# Mutating a minibinder against a GPP34 family phosphoprotein

The target is a GPP34 family phosphoprotein from Actinomycetes.

Target sequence: MSVTLPEELLLIVLDDVAGSVRAGRPALDFGLAGGQLLELALASRIDVVDKKVAVVDPRPVGDPDIDRALERIATSKRQRKPQDWVQALHKPLRAGYSDRLVKQGMVRLENRRVLGIFPVRRFPAVDAAVETETRGRLRSVLVEGADPDPRTAALVSLLRAADMVKKLFPDADRGAIKRRAKEVSEGEWAGAAVRKAVESVNAAVAGAVAAATAAGAASSST

Starting binder sequence: DKKYVFRIETYIEDGKRIAEIFVKDEEGEEYLIREREVKKKYSKKQLKEVAKKFAKFLQDNFPEEKNEKSHKKAYEYLEKLLFQ

Computed backbone of the complex, before any changes:
Amino acid sequence: MSVTLPEELLLIVLDDVAGSVRAGRPALDFGLAGGQLLELALASRIDVVDKKVAVVDPRPVGDPDIDRALERIATSKRQRKPQDWVQALHKPLRAGYSDRLVKQGMVRLENRRVLGIFPVRRFPAVDAAVETETRGRLRSVLVEGADPDPRTAALVSLLRAADMVKKLFPDADRGAIKRRAKEVSEGEWAGAAVRKAVESVNAAVAGAVAAATAAGAASSST
Amino acid sequence: DKKYVFRIETYIEDGKRIAEIFVKDEEGEEYLIREREVKKKYSKKQLKEVAKKFAKFLQDNFPEEKNEKSHKKAYEYLEKLLFQ
Repeated sequence: MSVTLPEELLLIVLDDVAGSVRAGRPALDFGLAGGQLLELALASRIDVVDKKVAVVDPRPVGDPDIDRALERIATSKRQRKPQDWVQALHKPLRAGYSDRLVKQGMVRLENRRVLGIFPVRRFPAVDAAVETETRGRLRSVLVEGADPDPRTAALVSLLRAADMVKKLFPDADRGAIKRRAKEVSEGEWAGAAVRKAVESVNAAVAGAVAAATAAGAASSST
Repeated sequence: DKKYVFRIETYIEDGKRIAEIFVKDEEGEEYLIREREVKKKYSKKQLKEVAKKFAKFLQDNFPEEKNEKSHKKAYEYLEKLLFQ
């Protein structure tokens, strides 16, 4: 499989027709940052030592966006906790990965004005093959009970950490899917050498999302 | 008649309080239109009042025609309500 975890995450939360994002902004953005850190952990480029992210192998993995995150960690003047990196990395990622999906021909950019006033960007689907394959693997594991391969398990663990599992398959039992996502995430899908780093990254994503959702919200209309 | 529906959400990021403003389009889809650090904590009631004032300002001042000047005025008013 040639696509990265952040790309798969973004593809499954974009509405194929409307091109809008279905997930809350903090959850998606922290999930994208978490996806970069998971890719680095699974590739044995980073580890978590004494609760801080350390680069254990500075060699690039061959993906420009993942390698940029690695370089940023490698050149940091101090080691930071995984959640600090989730916070530090997240801001440009939604826009960056959206633009990347446009360049890859998976989605197209639509510029719109909401209510005639507010310029916004939408990303409706052009070629849904990757998204369809990814959703199929997730359904097979989460709904149909199949054993996951390690990359599918990684994506499930990230979705669970970002609190995005409950809306994936509205036609299925949400409670059962949540329990299954927990089973998969807590299984021994990650090799022993990287398991602690993976768990630490997922915990950091969950912590960042939880902290953000506790801050509050309000709405109004006239 | 159009109604302007806004949602304001705040969160803490790296020790800074960030406010995000979302608007719904006519089809019910929600878009982020502004994100910026705010210097003080807002209660849920205060955020609701800001959203109401912003919606009323747009209703009163931009009932039909929208353009780049409208964007600038809308954001300037929002700056006064939330970011002072």

All structures and binding changes described here are computational predictions, not experimental observations.

## 1. E13K

Q: With the starting binder as the template, what does E13K do?

A: Predicted binding is about the same, so the template stays. In the first strand, E13 hydrogen-bonds to target H90 and forms a salt bridge with target K91. Lysine still touches H90 but pairs with target D29, so one salt bridge may simply replace another.

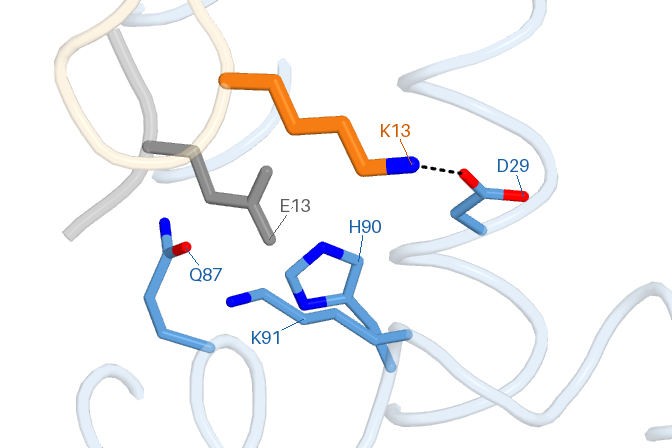
E13K near target D29, H90 and K91, with the old side chain gray, the new one orange and target residues blue. The close-ups each come from a single predicted structure, whose polar contacts are dashed; the text counts only contacts that most of the models share.

## 2. Y4F+E29R+F62M

Q: How does the mutant Y4F+E29R+F62M compare with the template?

A: It performs similarly in silico and is not kept. In the binder's loops, F4 retains contact with target L115, and M62 engages target I117 more fully. In the third strand, R29 loses a hydrogen bond to target S20 and trades one like-charged target neighbour, D15, for another, R122. Gains and losses may cancel.

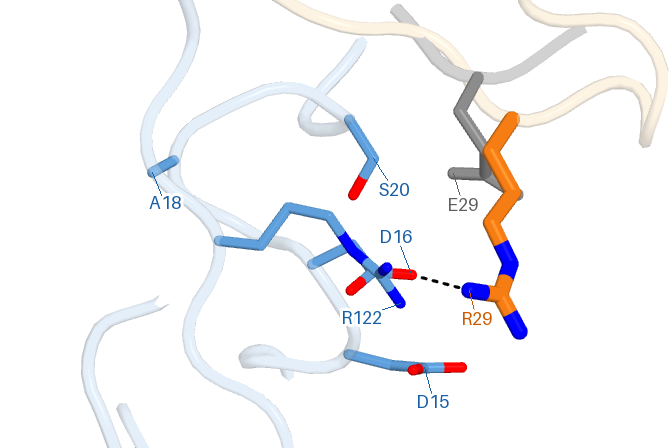
E29R near target D15, S20 and R122.

## 3. Y11F

Q: What follows when Y11F removes a hydroxyl from the first strand?

A: The predicted effect is neutral, and the template is unchanged. Either ring rests against target P26 and A212, and phenylalanine also reaches R25. The hydroxyl appears dispensable.

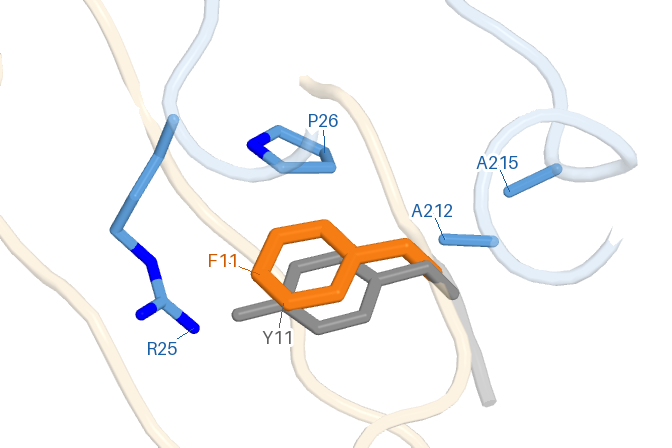
Y11F beside target R25, P26 and A212.

## 4. Y75K

Q: How does Y75K, in the second helix, fare?

A: It is expected to bind about as well and is set aside. Lysine gives up the tyrosine's contact with target F118, but binder H71 now touches that ring, which may compensate.

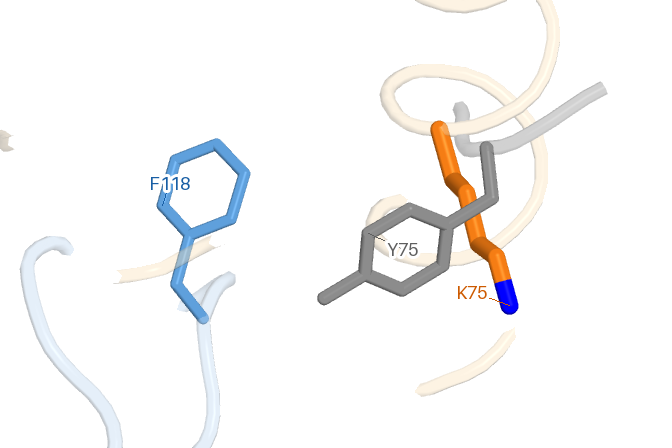
Y75K beside target F118.

## 5. K44F

Q: What is the effect of K44F in the first helix?

A: Essentially none is predicted, so K44 stays. Lysine only grazes target A217 and A218, whereas phenylalanine settles against A218. An alanine may offer too little surface for this to matter.

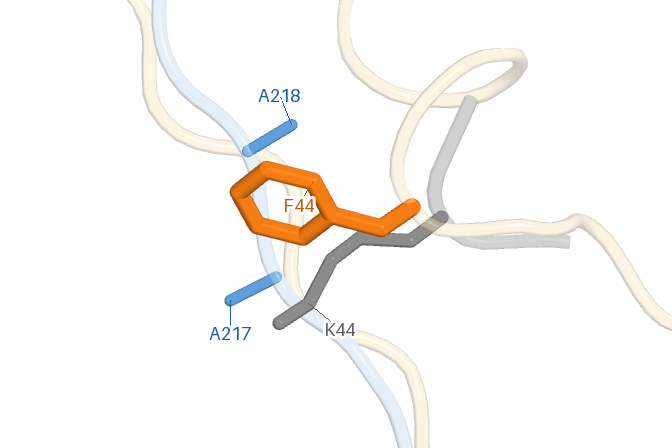
K44F near target A217 and A218.

## 6. H71E

Q: What happens when H71E puts an acid in the second helix?

A: The predicted effect is positive, and this mutant becomes the template. Histidine lies against target I117 and P119. Glutamate keeps the P119 contact and adds a salt bridge to target R113. Pairing with a charge beside this nonpolar patch plausibly explains the gain.

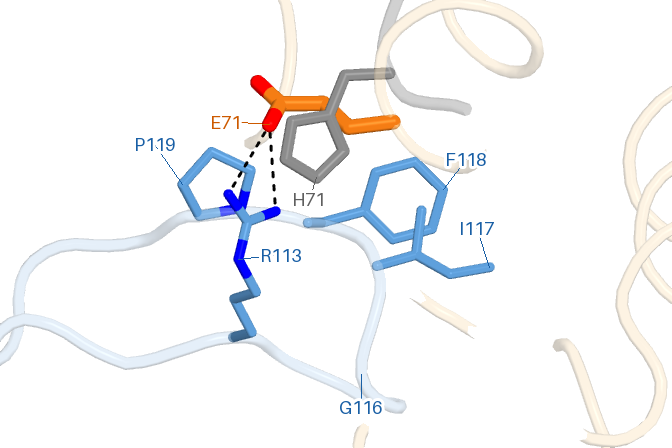
H71E near target R113, I117 and P119.

## 7. F62Y

Q: How does the loop mutation F62Y affect this template?

A: The two are level in silico, and F62 is retained. The more polar tyrosine largely withdraws from target I117. Elsewhere, binder R7 and E9 gain backbone hydrogen bonds to target S220 and A218, with no evident net benefit.

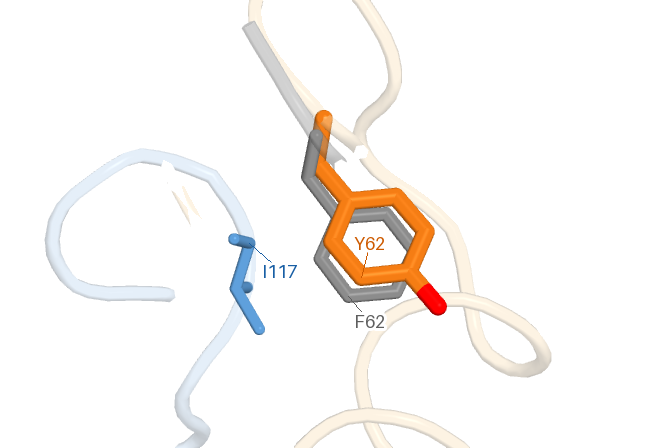
F62Y beside target I117.

## 8. E13M

Q: What does E13M do in the first strand?

A: This mutant is expected to be a stronger binder and becomes the template. Glutamate contacts target H90 and K91, while methionine lies against target R25, P26, D29 and F30. Binder D14 takes over the hydrogen bond to H90, though binder E20 loses its salt bridge to R25. Since lysine makes no difference here, a flexible nonpolar chain seems to suit the proline and aromatic surface better than either charge.

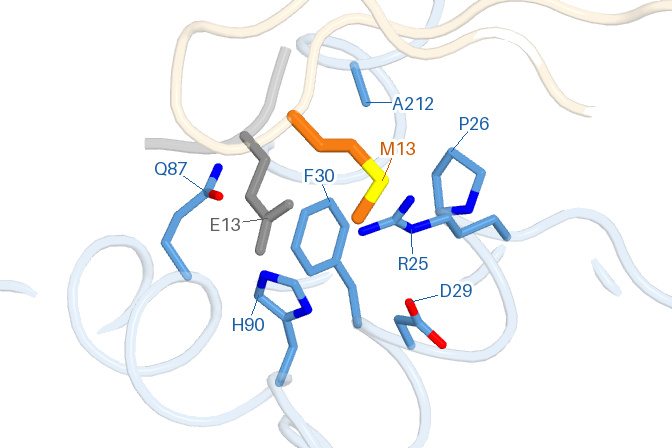
E13M among target R25, P26, D29, F30 and H90.

## 9. V23L

Q: What comes of enlarging a second-strand side chain with V23L?

A: The mutant underperforms in silico and is dropped. Valine sits against target V114 and F118, and leucine touches both plus L115. The contacts alone do not explain the loss, though the compact, β-branched valine may fit this strand better.

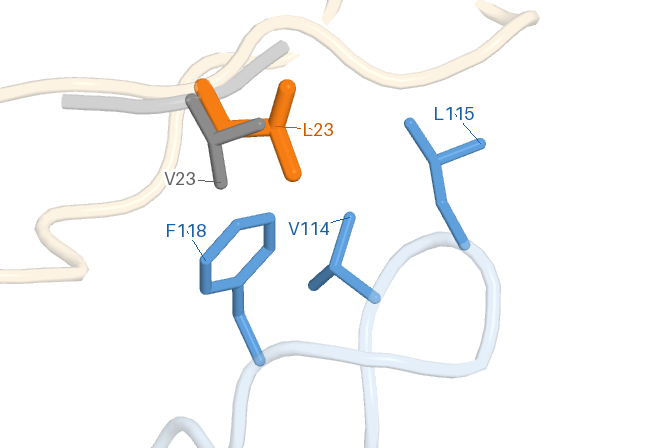
V23L beside target V114, L115 and F118.

## 10. F6N

Q: How does the binder respond to F6N in its first strand?

A: Predicted binding hardly moves, and the template stands. The ring's contact with target F118 disappears, and the backbone hydrogen bond shifts from target T222 to S220. Other binder residues around F118 may cover it adequately.

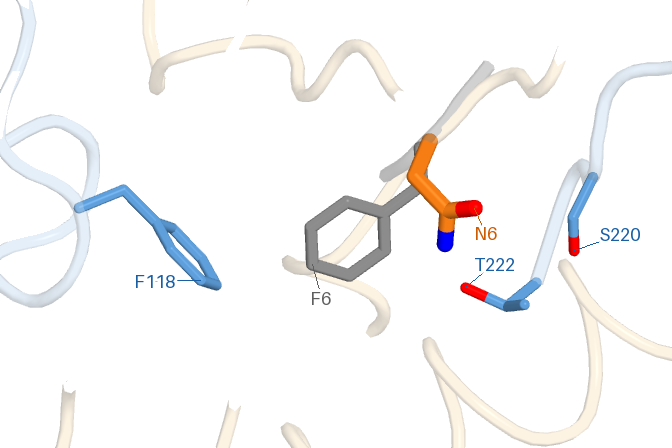
F6N near target F118, S220 and T222.

## 11. Y11F+I33Y+L58M

Q: What is the combined effect of Y11F+I33Y+L58M?

A: The mutant outperforms the template in silico and replaces it. F11 stays against target R25 and P26. Y33, in the third strand, adds target P119 to its F118 contact, while M58, in the first helix, adds target I117. Binder E71 loses its salt bridge, and binder A74 and Y75 leave F118. Y11F alone was neutral on an earlier template, so wider coverage of this nonpolar patch is a plausible cause, but no single mutation can be credited.

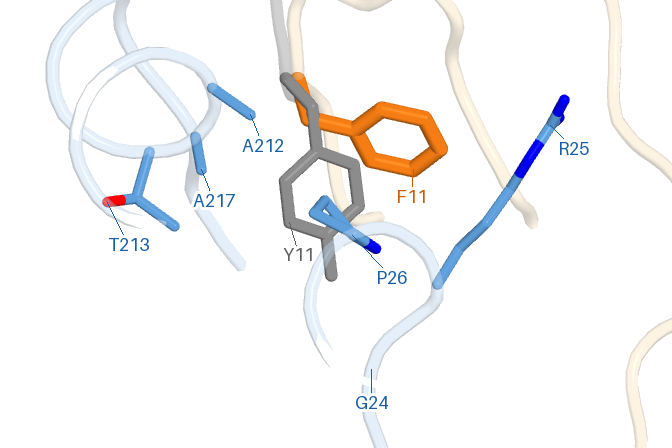
Y11F near target R25, P26 and T213.

## 12. V23N

Q: What happens when V23N places an amide in the second strand?

A: The predicted effect is strongly negative, so valine stays. Asparagine holds no stable contact with target V114 or F118, and binder Y31 and Y33 lose contacts too. A polar group probably suits this hydrophobic surface poorly. Together with V23L, this suggests that both shape and nonpolar character matter.

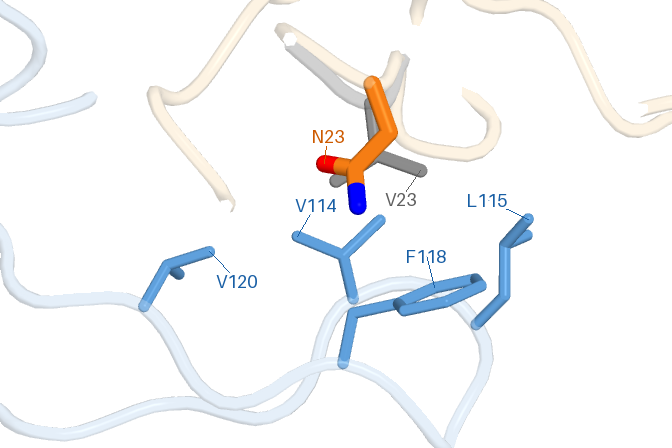
V23N near target V114, F118 and V120.

## 13. D14N+A55G+E71K

Q: How does D14N+A55G+E71K compare with the template?

A: It is expected to be a much weaker binder and is discarded. Loop residue N14 keeps the hydrogen bond to target H90 but loses the salt bridge to K91. K71 leaves target P119 and brings a positive charge near target R113. Binder position 55 has no lasting target contact either way, although glycine can destabilize a helix. Any of these changes could contribute.

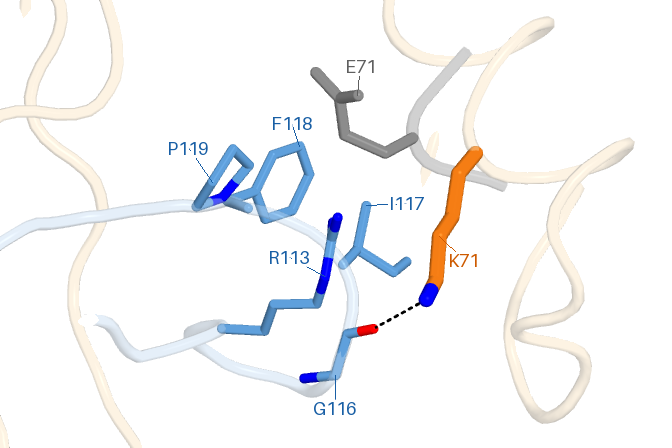
E71K near target R113, G116, I117 and P119.

## 14. E9K+F11Y+D14P

Q: What does E9K+F11Y+D14P do to the first strand and the following loop?

A: The predicted effect is negligible, and none of the mutations is kept. K9 touches target A217, and Y11 retains target R25 and P26. P14 exchanges the aspartate's polar bonds for close contact with target F30, Q87 and H90, while binder M13 loses touch with D29 and H90. These trades may balance.

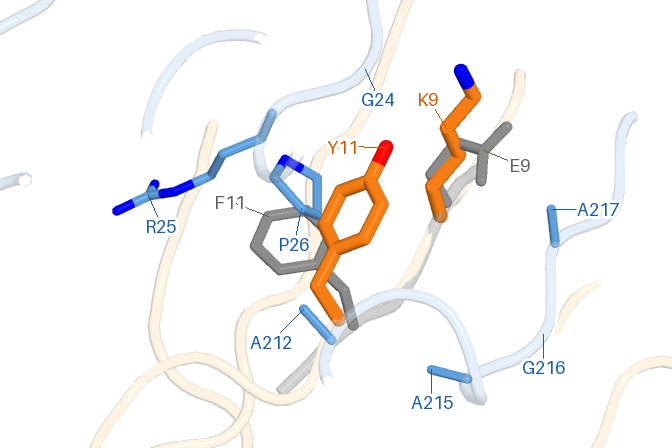
F11Y and E9K near target R25, P26 and A217.

## 15. L47I

Q: How does L47I, in the first helix, fare?

A: It matches the template in silico and is not adopted. Leucine rests on target A218, whereas isoleucine only brushes A218 and S219. As with K44F, side-chain contact here seems to count for little.

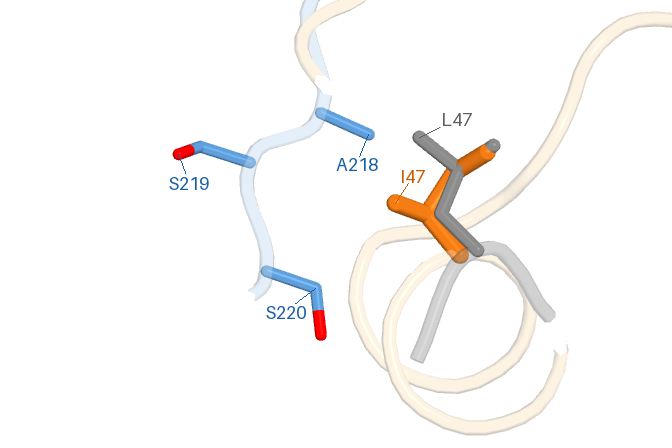
L47I near target A218, S219 and S220.

## What this target wants from a binder

The best design is mutant 11, which carries Y11F+E13M+I33Y+L58M+H71E and is predicted to bind far better than the starting binder.

Final sequence: DKKYVFRIETFIMDGKRIAEIFVKDEEGEEYLYREREVKKKYSKKQLKEVAKKFAKFMQDNFPEEKNEKSEKKAYEYLEKLLFQ

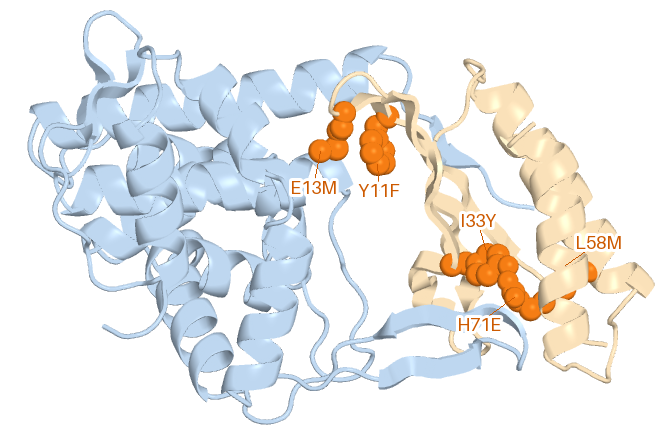
The final complex, with the target pale blue, the binder pale orange and side chains that differ from the start as orange spheres.

The predictions favor broad nonpolar coverage of target V114, I117, F118 and P119. Binder position 23 does best with compact valine, supported by aromatic Y31 and Y33 and flexible M58, though these supporting residues are not tested singly. At binder position 71, near target R113, glutamate is favored, even though its salt bridge does not persist.

Around target R25, P26 and F30, the predictions favor methionine at binder position 13 and accept phenylalanine or tyrosine at 11. Binder D14 pairs with target K91, but a mutant carrying proline there is tolerated. Binder I8 and T10 form backbone hydrogen bonds with target S220 and A218, a stretch where side-chain changes have little predicted effect.

The predictions argue against a larger or polar residue at binder position 23, and against combining lysine at 71 with asparagine at 14 and a helix glycine at 55.